The target was an adenylate kinase from the Terrabacteria group, an enzyme that transfers phosphate between adenine nucleotides. The site was a mostly helical surface, with some loop, where aromatic and aliphatic side chains lie among charged ones.

Target sequence: MERIAIVGSSGAGKSSLGRALRDITGLPLHYLDMVWHLPDGSHVAPERFDAEHAAIVAQPRWIIDGTYLRTLPERLERADTVFLLSLPTQECLDAVRSRIGRPREDLPWKETELDPEFERYVMEFREKKEPLVREALKRRPATCQLVELSSRAEIAAYLSRMERESHAATAAVATAATSATDQAGTRSKASP

Starting binder, a 63-residue minibinder: MKYSKEEREELADFILANAEKAEEFFGGNEIFQKLVKKMKKNRSALTDEEFEILKDFYLILIF

The predicted pose of the binder on its target:
């Protein structure tokens, strides 16, 4: 994995998955909410967002956290993996409600109350937006693998598998390097 | 009026500037098509309710 896109509803765990993937892979993590939103609660012009988004997407290695449907096709053209987090609507609502009053790495301000328009958006995501996200995912290149995760248990299981595979690969490299050094040293001594 | 003239003009400009993307995602939606057609004919014609509906389509494109 060199370029990872993460899409899904607010409250589905995209940012947490992104951070876990950053820790496992070492890939740089970009939050699209941090590109769009300003600390004062306003946002950048769409043209500014598009320019910064394009600059990130052009890089060889990334994790991009955010749906941002209008720009999703551009990410899908370069991603080798896309995660769709399709959790039940109530779990997403519970998660967004539970983080009110907490500072976040993925947002430039602290939410002090739940905006009713935003809450309705989360309530309606599965009906109104997720089908459009899925249509965009169907058009992704064959080089872009889709990983769909539909529960917190599935997310945890996926991350545990990745961690085990990462540890196994690190151990295999260390063993091969030690064996090569020992073999080279032995051959040197055996040569007169 | 819940939304300023400036907010309404900004939405109209955004949708028109992104017409290919909007058609790709919403071209089969009769409500969207009717509201865009009404807006193109007269940008001031949308009621507050109609503007909120069209704003929802815009938010889907952005986020």
């Amino acid at each position: 994995m060199e370029r990872i896109a993460i899409v899904g509803s607010s409250g589905a765990g995209k940012s947490s998955l992104g951070r876990a993937l950053r820790d496992i892979t070492g890939l740089p993590l970009h939050y699209l909410d941090m590109v769009w939103h300003l600390p004062d609660g306003s946002h950048v012009a769409p043209e500014r967002f598009d320019a910064e988004h394009a600059a990130i997407v052009a890089q060889p290695r990334w994790i991009i956290d955010g749906t941002y449907l209008r720009t999703l096709p551009e990410r899908l053209e370069r991603a080798d993996t896309v995660f769709l987090l399709s959790l039940p609507t109530q779990e997403c609502l519970d998660a967004v409600r539970s983080r009110i009053g907490r500072p976040r790495e993925d947002l430039p301000w602290k939410e002090t109350e739940l905006d009713p328009e935003f809450e309705r958006y989360v309530m309606e995501f599965r009906e109104k937006k997720e089908p459009l996200v899925r249509e965009a995912l169907k058009r992704r290149p064959a080089t872009c693998q889709l990983v769909e995760l539909s529960s917190r248990a599935e997310i945890a299981a996926y991350l545990s598998r990745m961690e085990r595979e990462s540890h196994a690969a690190t151990a295999a490299v260390a063993t091969a390097a030690t064996s090569a050094t020992d073999q080279a040293g032995t051959r040197s001594k055996a040569s007169p | 009026m819940k939304y300023s003239k400036e907010e309404r003009e900004e939405l109209a400009d955004f949708i028109l500037a992104n017409a290919e993307k909007a058609e790709e995602f919403f071209g089969g939606n009769e409500i969207f098509q009717k509201l865009v057609k009404k807006m193109k004919k007269n940008r001031s014609a949308l009621t507050d309710e109609e503007f909120e509906i069209l704003k929802d389509f815009y938010l889907i494109l952005i986020f």

The structures were all predictions, and every statement about binding was inferred from them, with nothing measured. In the starting model, the binder's first helix lay against target P46, L69, R70 and L132. Its third helix formed salt bridges with target E117 and R120, and its C-terminal end reached target W36, Y68 and K129. Each trial made two mutations in the reference, the best binder so far, which at first was the starting design.

In trial 1, the F25→I, I62→A variant was predicted to bind more strongly and became the reference. In the first helix, F25 had touched target L69, whereas isoleucine also reached R70 and L132. Near the C-terminus, alanine gave up the contact of I62 with target W36 and only grazed Y68 and R70. Binder E10 gained a hydrogen bond to target H43, L61 settled against target R70, and binder K21 moved near that like-charged arginine. The branched isoleucine may have suited the leucine patch, although neither mutation was tested alone.

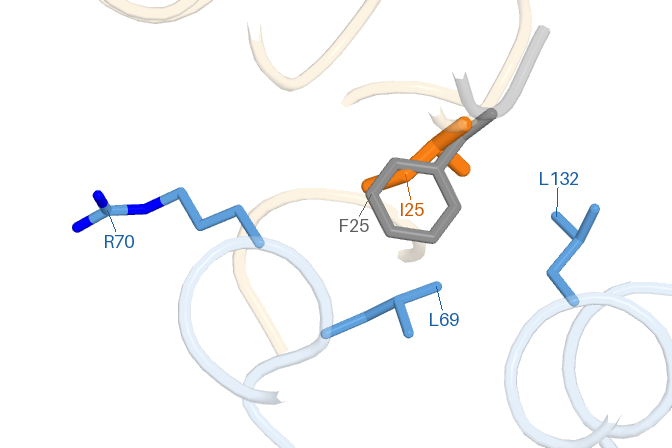
F25→I beside target L69, R70 and L132, with the old side chain in gray, the new one in orange and target residues in blue. In every panel, a dashed line is a polar contact in that particular model; some don't hold up in repeat predictions, and the text doesn't count them.

Trial 2 introduced K55→V and I60→M, giving a far worse predicted binder than the reference. In the third helix, K55 had formed a salt bridge with target E117, and I60 had rested against target K129. The variant could not be placed reliably on the target. Valine cannot pair with a glutamate, which offers one explanation, but the more flexible methionine may also have contributed.

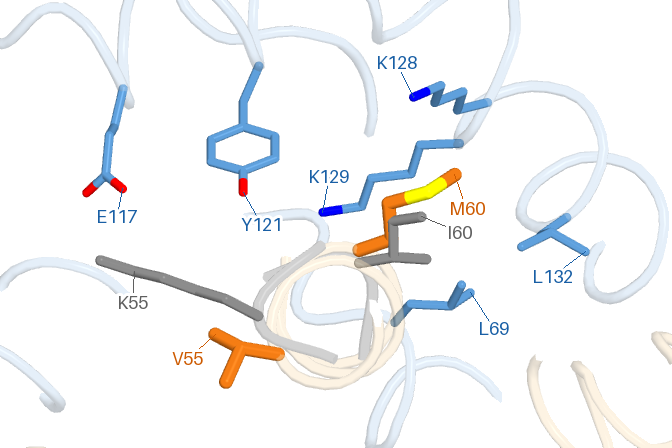
K55→V and I60→M, laid onto the earlier design's pose, with target L69, E117, Y121, K128, K129 and L132.

Trial 3, N18→Y with K21→H, was a large predicted setback. Both first-helix residues had lain against target R70, with N18 hydrogen-bonding to it and K21 also forming a salt bridge with target E74. No dependable binding mode emerged. Tyrosine is much bulkier than asparagine and histidine is mostly uncharged, so the pair may have disrupted this polar network.

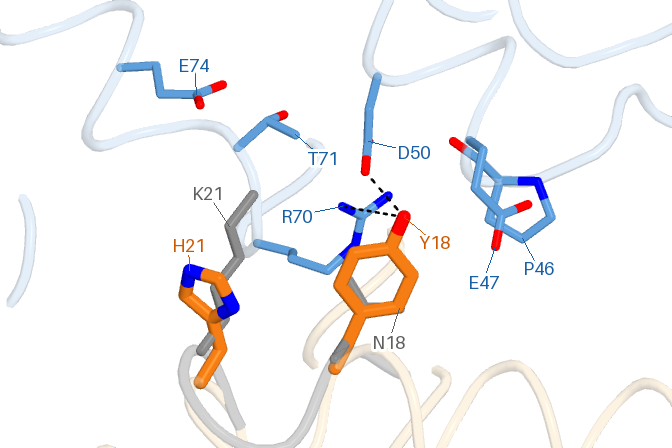
N18→Y and K21→H with target P46, E47, D50, R70, T71 and E74.

In trial 4, Y3→K and F63→Y probably left the binder holding the target far less tightly. Y3, in the N-terminal loop, had made no consistent contact. The terminal F63 had nestled against target W36 and Y68, while its backbone hydrogen-bonded to Y68 and K129. The variant's position was uncertain, so any harm from the added hydroxyl could not be separated from that of the new lysine.

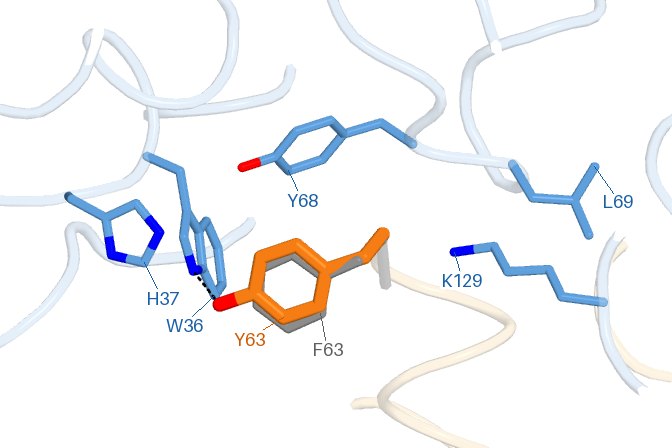
F63→Y with target W36, H37, Y68, L69 and K129.

The N18→W, D56→F variant of trial 5, set against the reference, was a much weaker binder in the prediction. Tryptophan touched target P46, D50 and R70 but lost the hydrogen bond to R70. In the third helix, phenylalanine lay against target R120, Y121, E124 and K128, replacing the aspartate's salt bridge with R120. The broader contact apparently did not make up for the lost polar pairings on this charged surface.

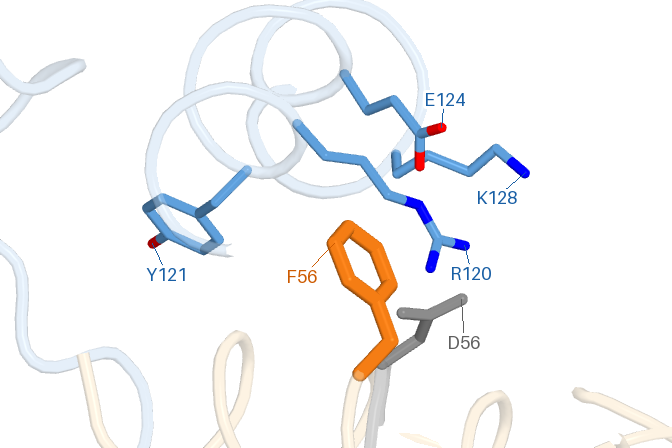
D56→F with target R120, Y121, E124 and K128.

In trial 6, the L11→V, L61→F variant was predicted to bind more strongly, and both mutations were carried forward. Position 11, in the first helix, had no steady target contact with either side chain. F61, like the leucine before it, leaned on target R70 and shared a backbone hydrogen bond with it. An aromatic ring can stack well against arginine, but the unchanged contacts did not explain the gain.

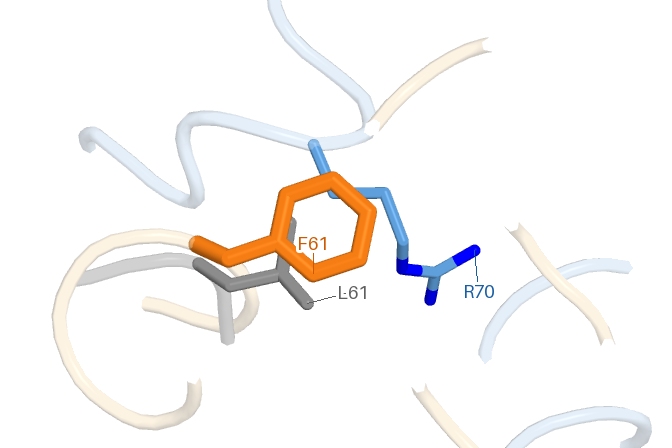
L61→F beside target R70.

Trial 7 combined D56→Q and F61→E, and the modelled variant was a far worse binder than the reference. It had no reliable placement on the target. Glutamine removed the charge that had paired with target R120, and glutamate removed the ring that had lain against target R70. An acid might seem a natural partner for R70, but this combination gave that idea no support.

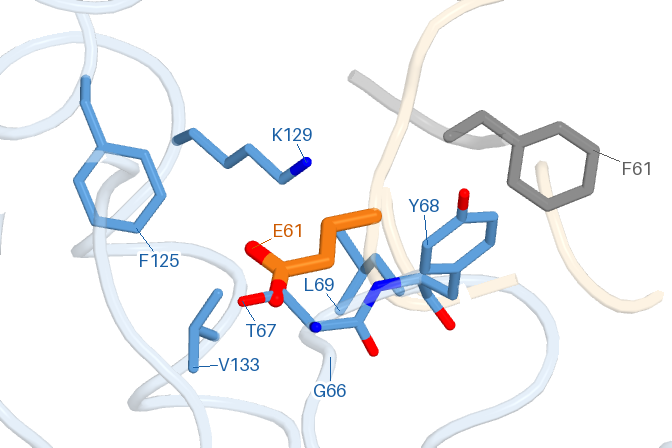
F61→E, laid onto the earlier design's pose, with target G66, T67, Y68, L69, F125, K129 and V133.

Trial 8, D56→W with F63→V, amounted to a large setback in predicted binding. Again the complex could not be modelled with confidence. Tryptophan could not keep the salt bridge to target R120, and valine was probably too short to replace the ring against target W36 and Y68. Either loss could have been responsible.

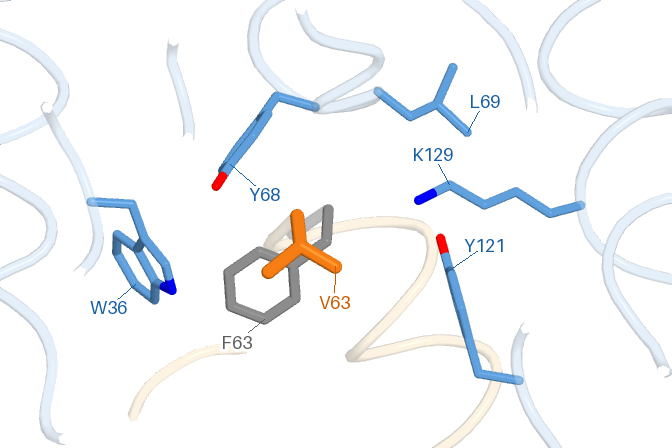
F63→V with target W36, Y68, L69, Y121 and K129.

In trial 9, N29→D and L59→M were predicted to tighten binding, and this variant became the reference. Loop position 29 made no lasting target contact before or after. In the third helix, methionine lay against target Y121, as leucine had, and binder E52 came near the like-charged target E117. Methionine's flexible, sulfur-containing chain may have fitted the ring better, but the contacts showed no clear cause.

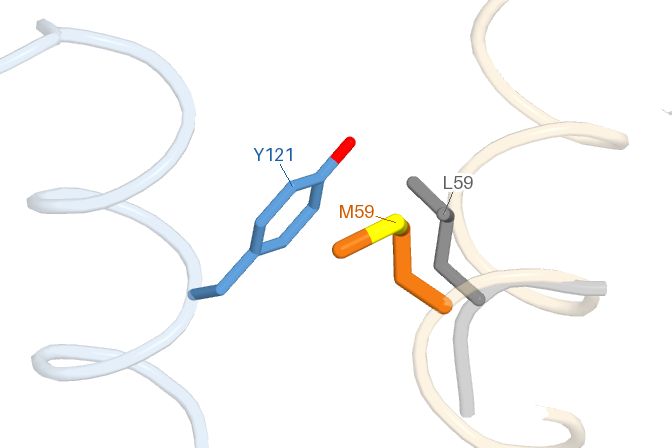
L59→M beside target Y121.

The Y3→Q, F63→N variant of trial 10 was computed to be a much weaker binder than the reference. Y3 had by then acquired a hydrogen bond to target E117, which glutamine lost. N63 kept the backbone hydrogen bonds to target Y68 and K129, but lost one to L69 along with the packing against W36 and Y68. This suggested that the remaining backbone bonds were not enough, though the loss at position 3 may have mattered too.

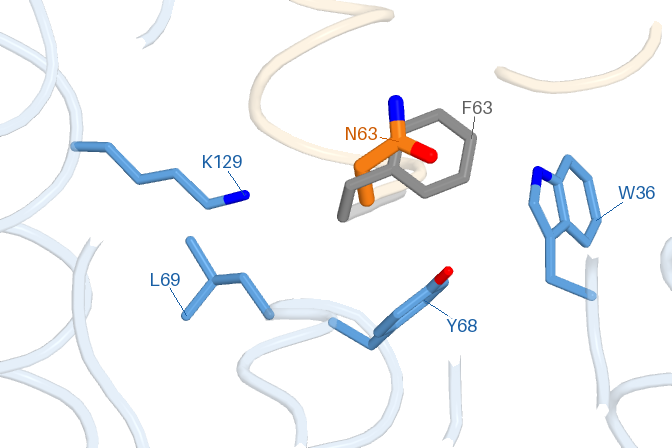
F63→N with target W36, Y68, L69 and K129.

In trial 11, the E52→F, D56→E variant was predicted to bind about as strongly as the reference, and it was not kept. At position 52, in the third helix, phenylalanine traded a salt bridge with target R120 for packing against it and removed a negative charge near target E117. E56 kept the salt bridge to R120 and added one to target K128, but lost the aspartate's hydrogen bond to target Y121. Gains and losses may have cancelled.

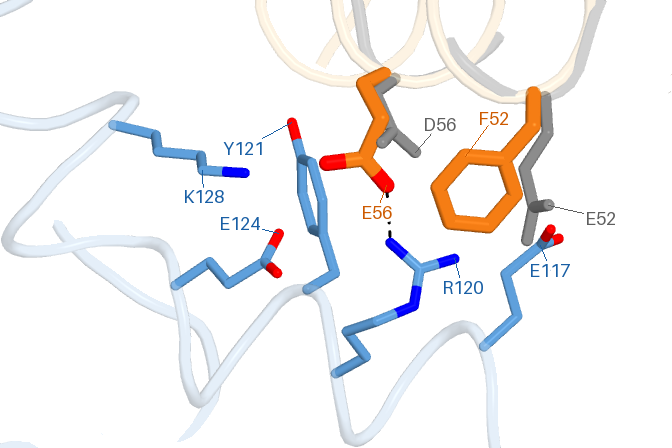
E52→F and D56→E with target E117, R120, Y121, E124 and K128.

Trial 12 paired N18→E with F63→Y and gave a worse predicted binder than the reference. E18 still touched target R70, but lost the hydrogen bond and brought a like charge near target D50. Y63 stayed against target W36 and Y68 and hydrogen-bonded to W36, while losing the backbone bond to L69. Both trials with this tyrosine fared worse, but with different partner mutations, so its own cost remained unknown.

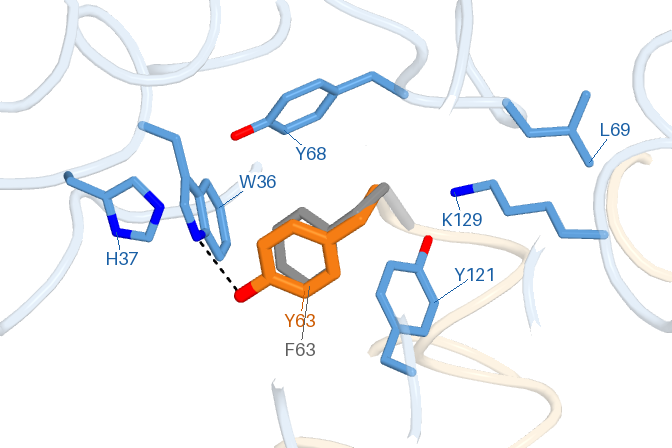
F63→Y with target W36, H37, Y68, L69, Y121 and K129.

Trial 13, D56→M with I60→S, was a predicted setback. Methionine rested against target Y121 but lost the hydrogen bond to it and the salt bridge to R120. I60 had touched target K128 and K129, whereas the smaller serine reached only K129. Removing the acid near target E124 evidently did not offset these losses.

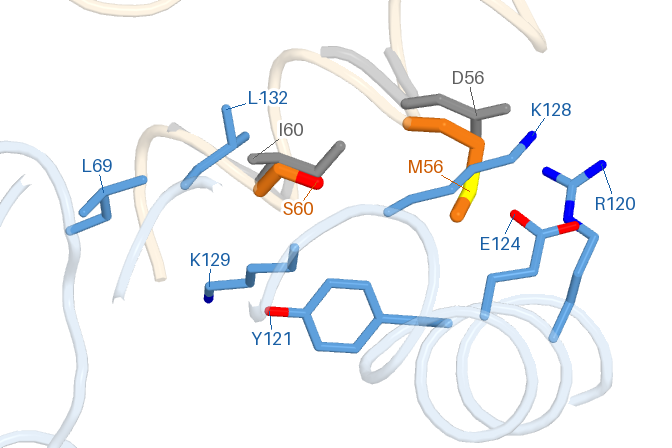
D56→M and I60→S with target L69, R120, Y121, E124, K128, K129 and L132.

In trial 14, F14→S and F61→I probably left the binder far less tightly bound. F14, in the first helix, had covered target P46 and R70, and F61 had also lain against R70. With both rings gone, the variant had no trustworthy position. Since leucine had earlier served at position 61, the small, polar serine was the likelier cause, although this was not isolated.

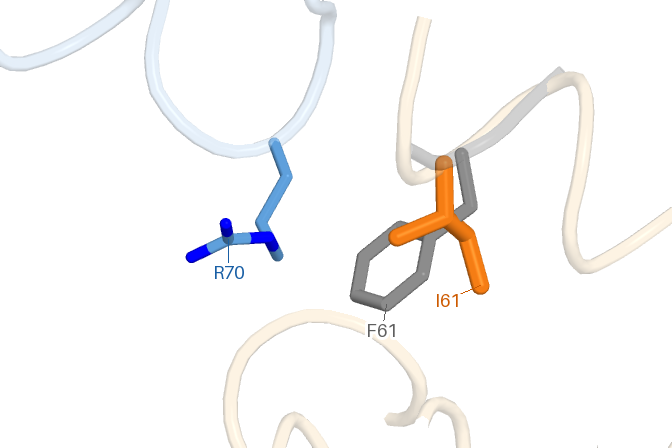
F61→I beside target R70.

The K21→W, D56→E variant of trial 15, set against the reference, was predicted to be a much weaker binder. Tryptophan lay against target R70 and removed the like charge beside it, but gave up the salt bridge with target E74. E56 paired with target K128 and lost the bonds to R120 and Y121. Its tolerance in trial 11 pointed toward position 21, but there it had kept R120, so both mutations may have contributed.

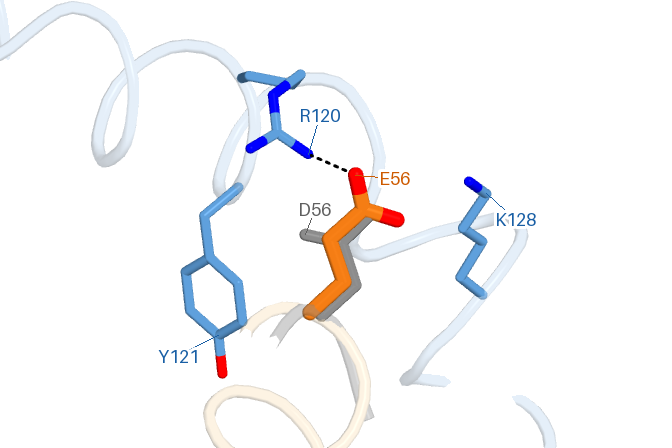
D56→E with target R120, Y121 and K128.

In trial 16, the K55→Q, F63→M variant was expected to bind far less strongly. Glutamine lost the salt bridge with target E117 and found no steady replacement. Methionine kept contact with target Y68 and the backbone bonds to Y68 and K129, but lost W36 and the backbone bond to L69. A neutral amide and a ringless chain seemed poor substitutes at these positions.

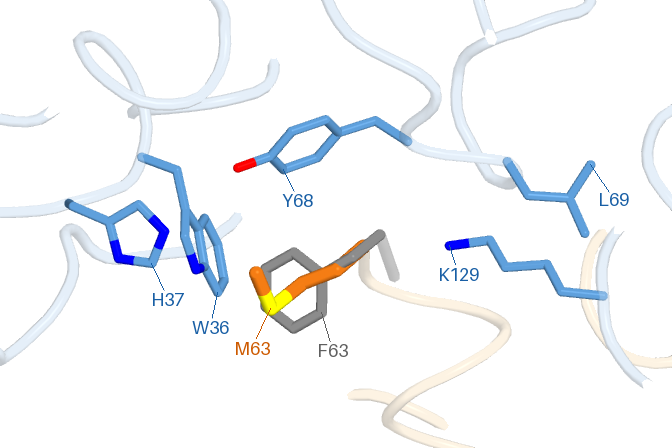
F63→M with target W36, H37, Y68, L69 and K129.

The best design overall came from trial 9 and carried L11→V, F25→I, N29→D, L59→M, L61→F and I62→A. It was predicted to bind far better than the start, with a confidently modelled interface.

Final binder: MKYSKEEREEVADFILANAEKAEEIFGGDEIFQKLVKKMKKNRSALTDEEFEILKDFYMIFAF

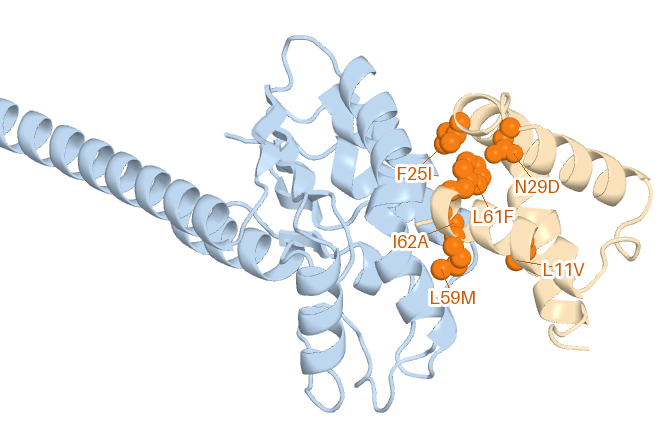
The final complex, with the target in pale blue, the binder in pale orange and side chains that differ from the start as orange spheres.

Although the paired mutations left individual contributions uncertain, the predictions favored a binder with hydrophobic contacts supported by specific charge pairs. Binder F63 lay against target W36 and Y68, with backbone bonds to Y68, L69 and K129, and every variant replacing it fared worse. Target R70 was best served by rings at binder positions 14 and 61 and a hydrogen bond from N18. Hydrophobic side chains were also favored at binder positions 25 and 26 for the target's L69 and L132 patch, at 59 for target Y121, and at 60 for target K128 and K129.

Among the charges, the predictions favored binder K21 opposite target E74, K55 opposite target E117, and an acid at 56 that reached target R120. Binder Y3 and E10 added hydrogen bonds to target E117 and H43. The changes to avoid, on this evidence, were neutralizing those salt bridges, shrinking the side chains at 14, 60 or 63, and placing bulky aromatics at 18, 21 or 56, even where they touched more of the target.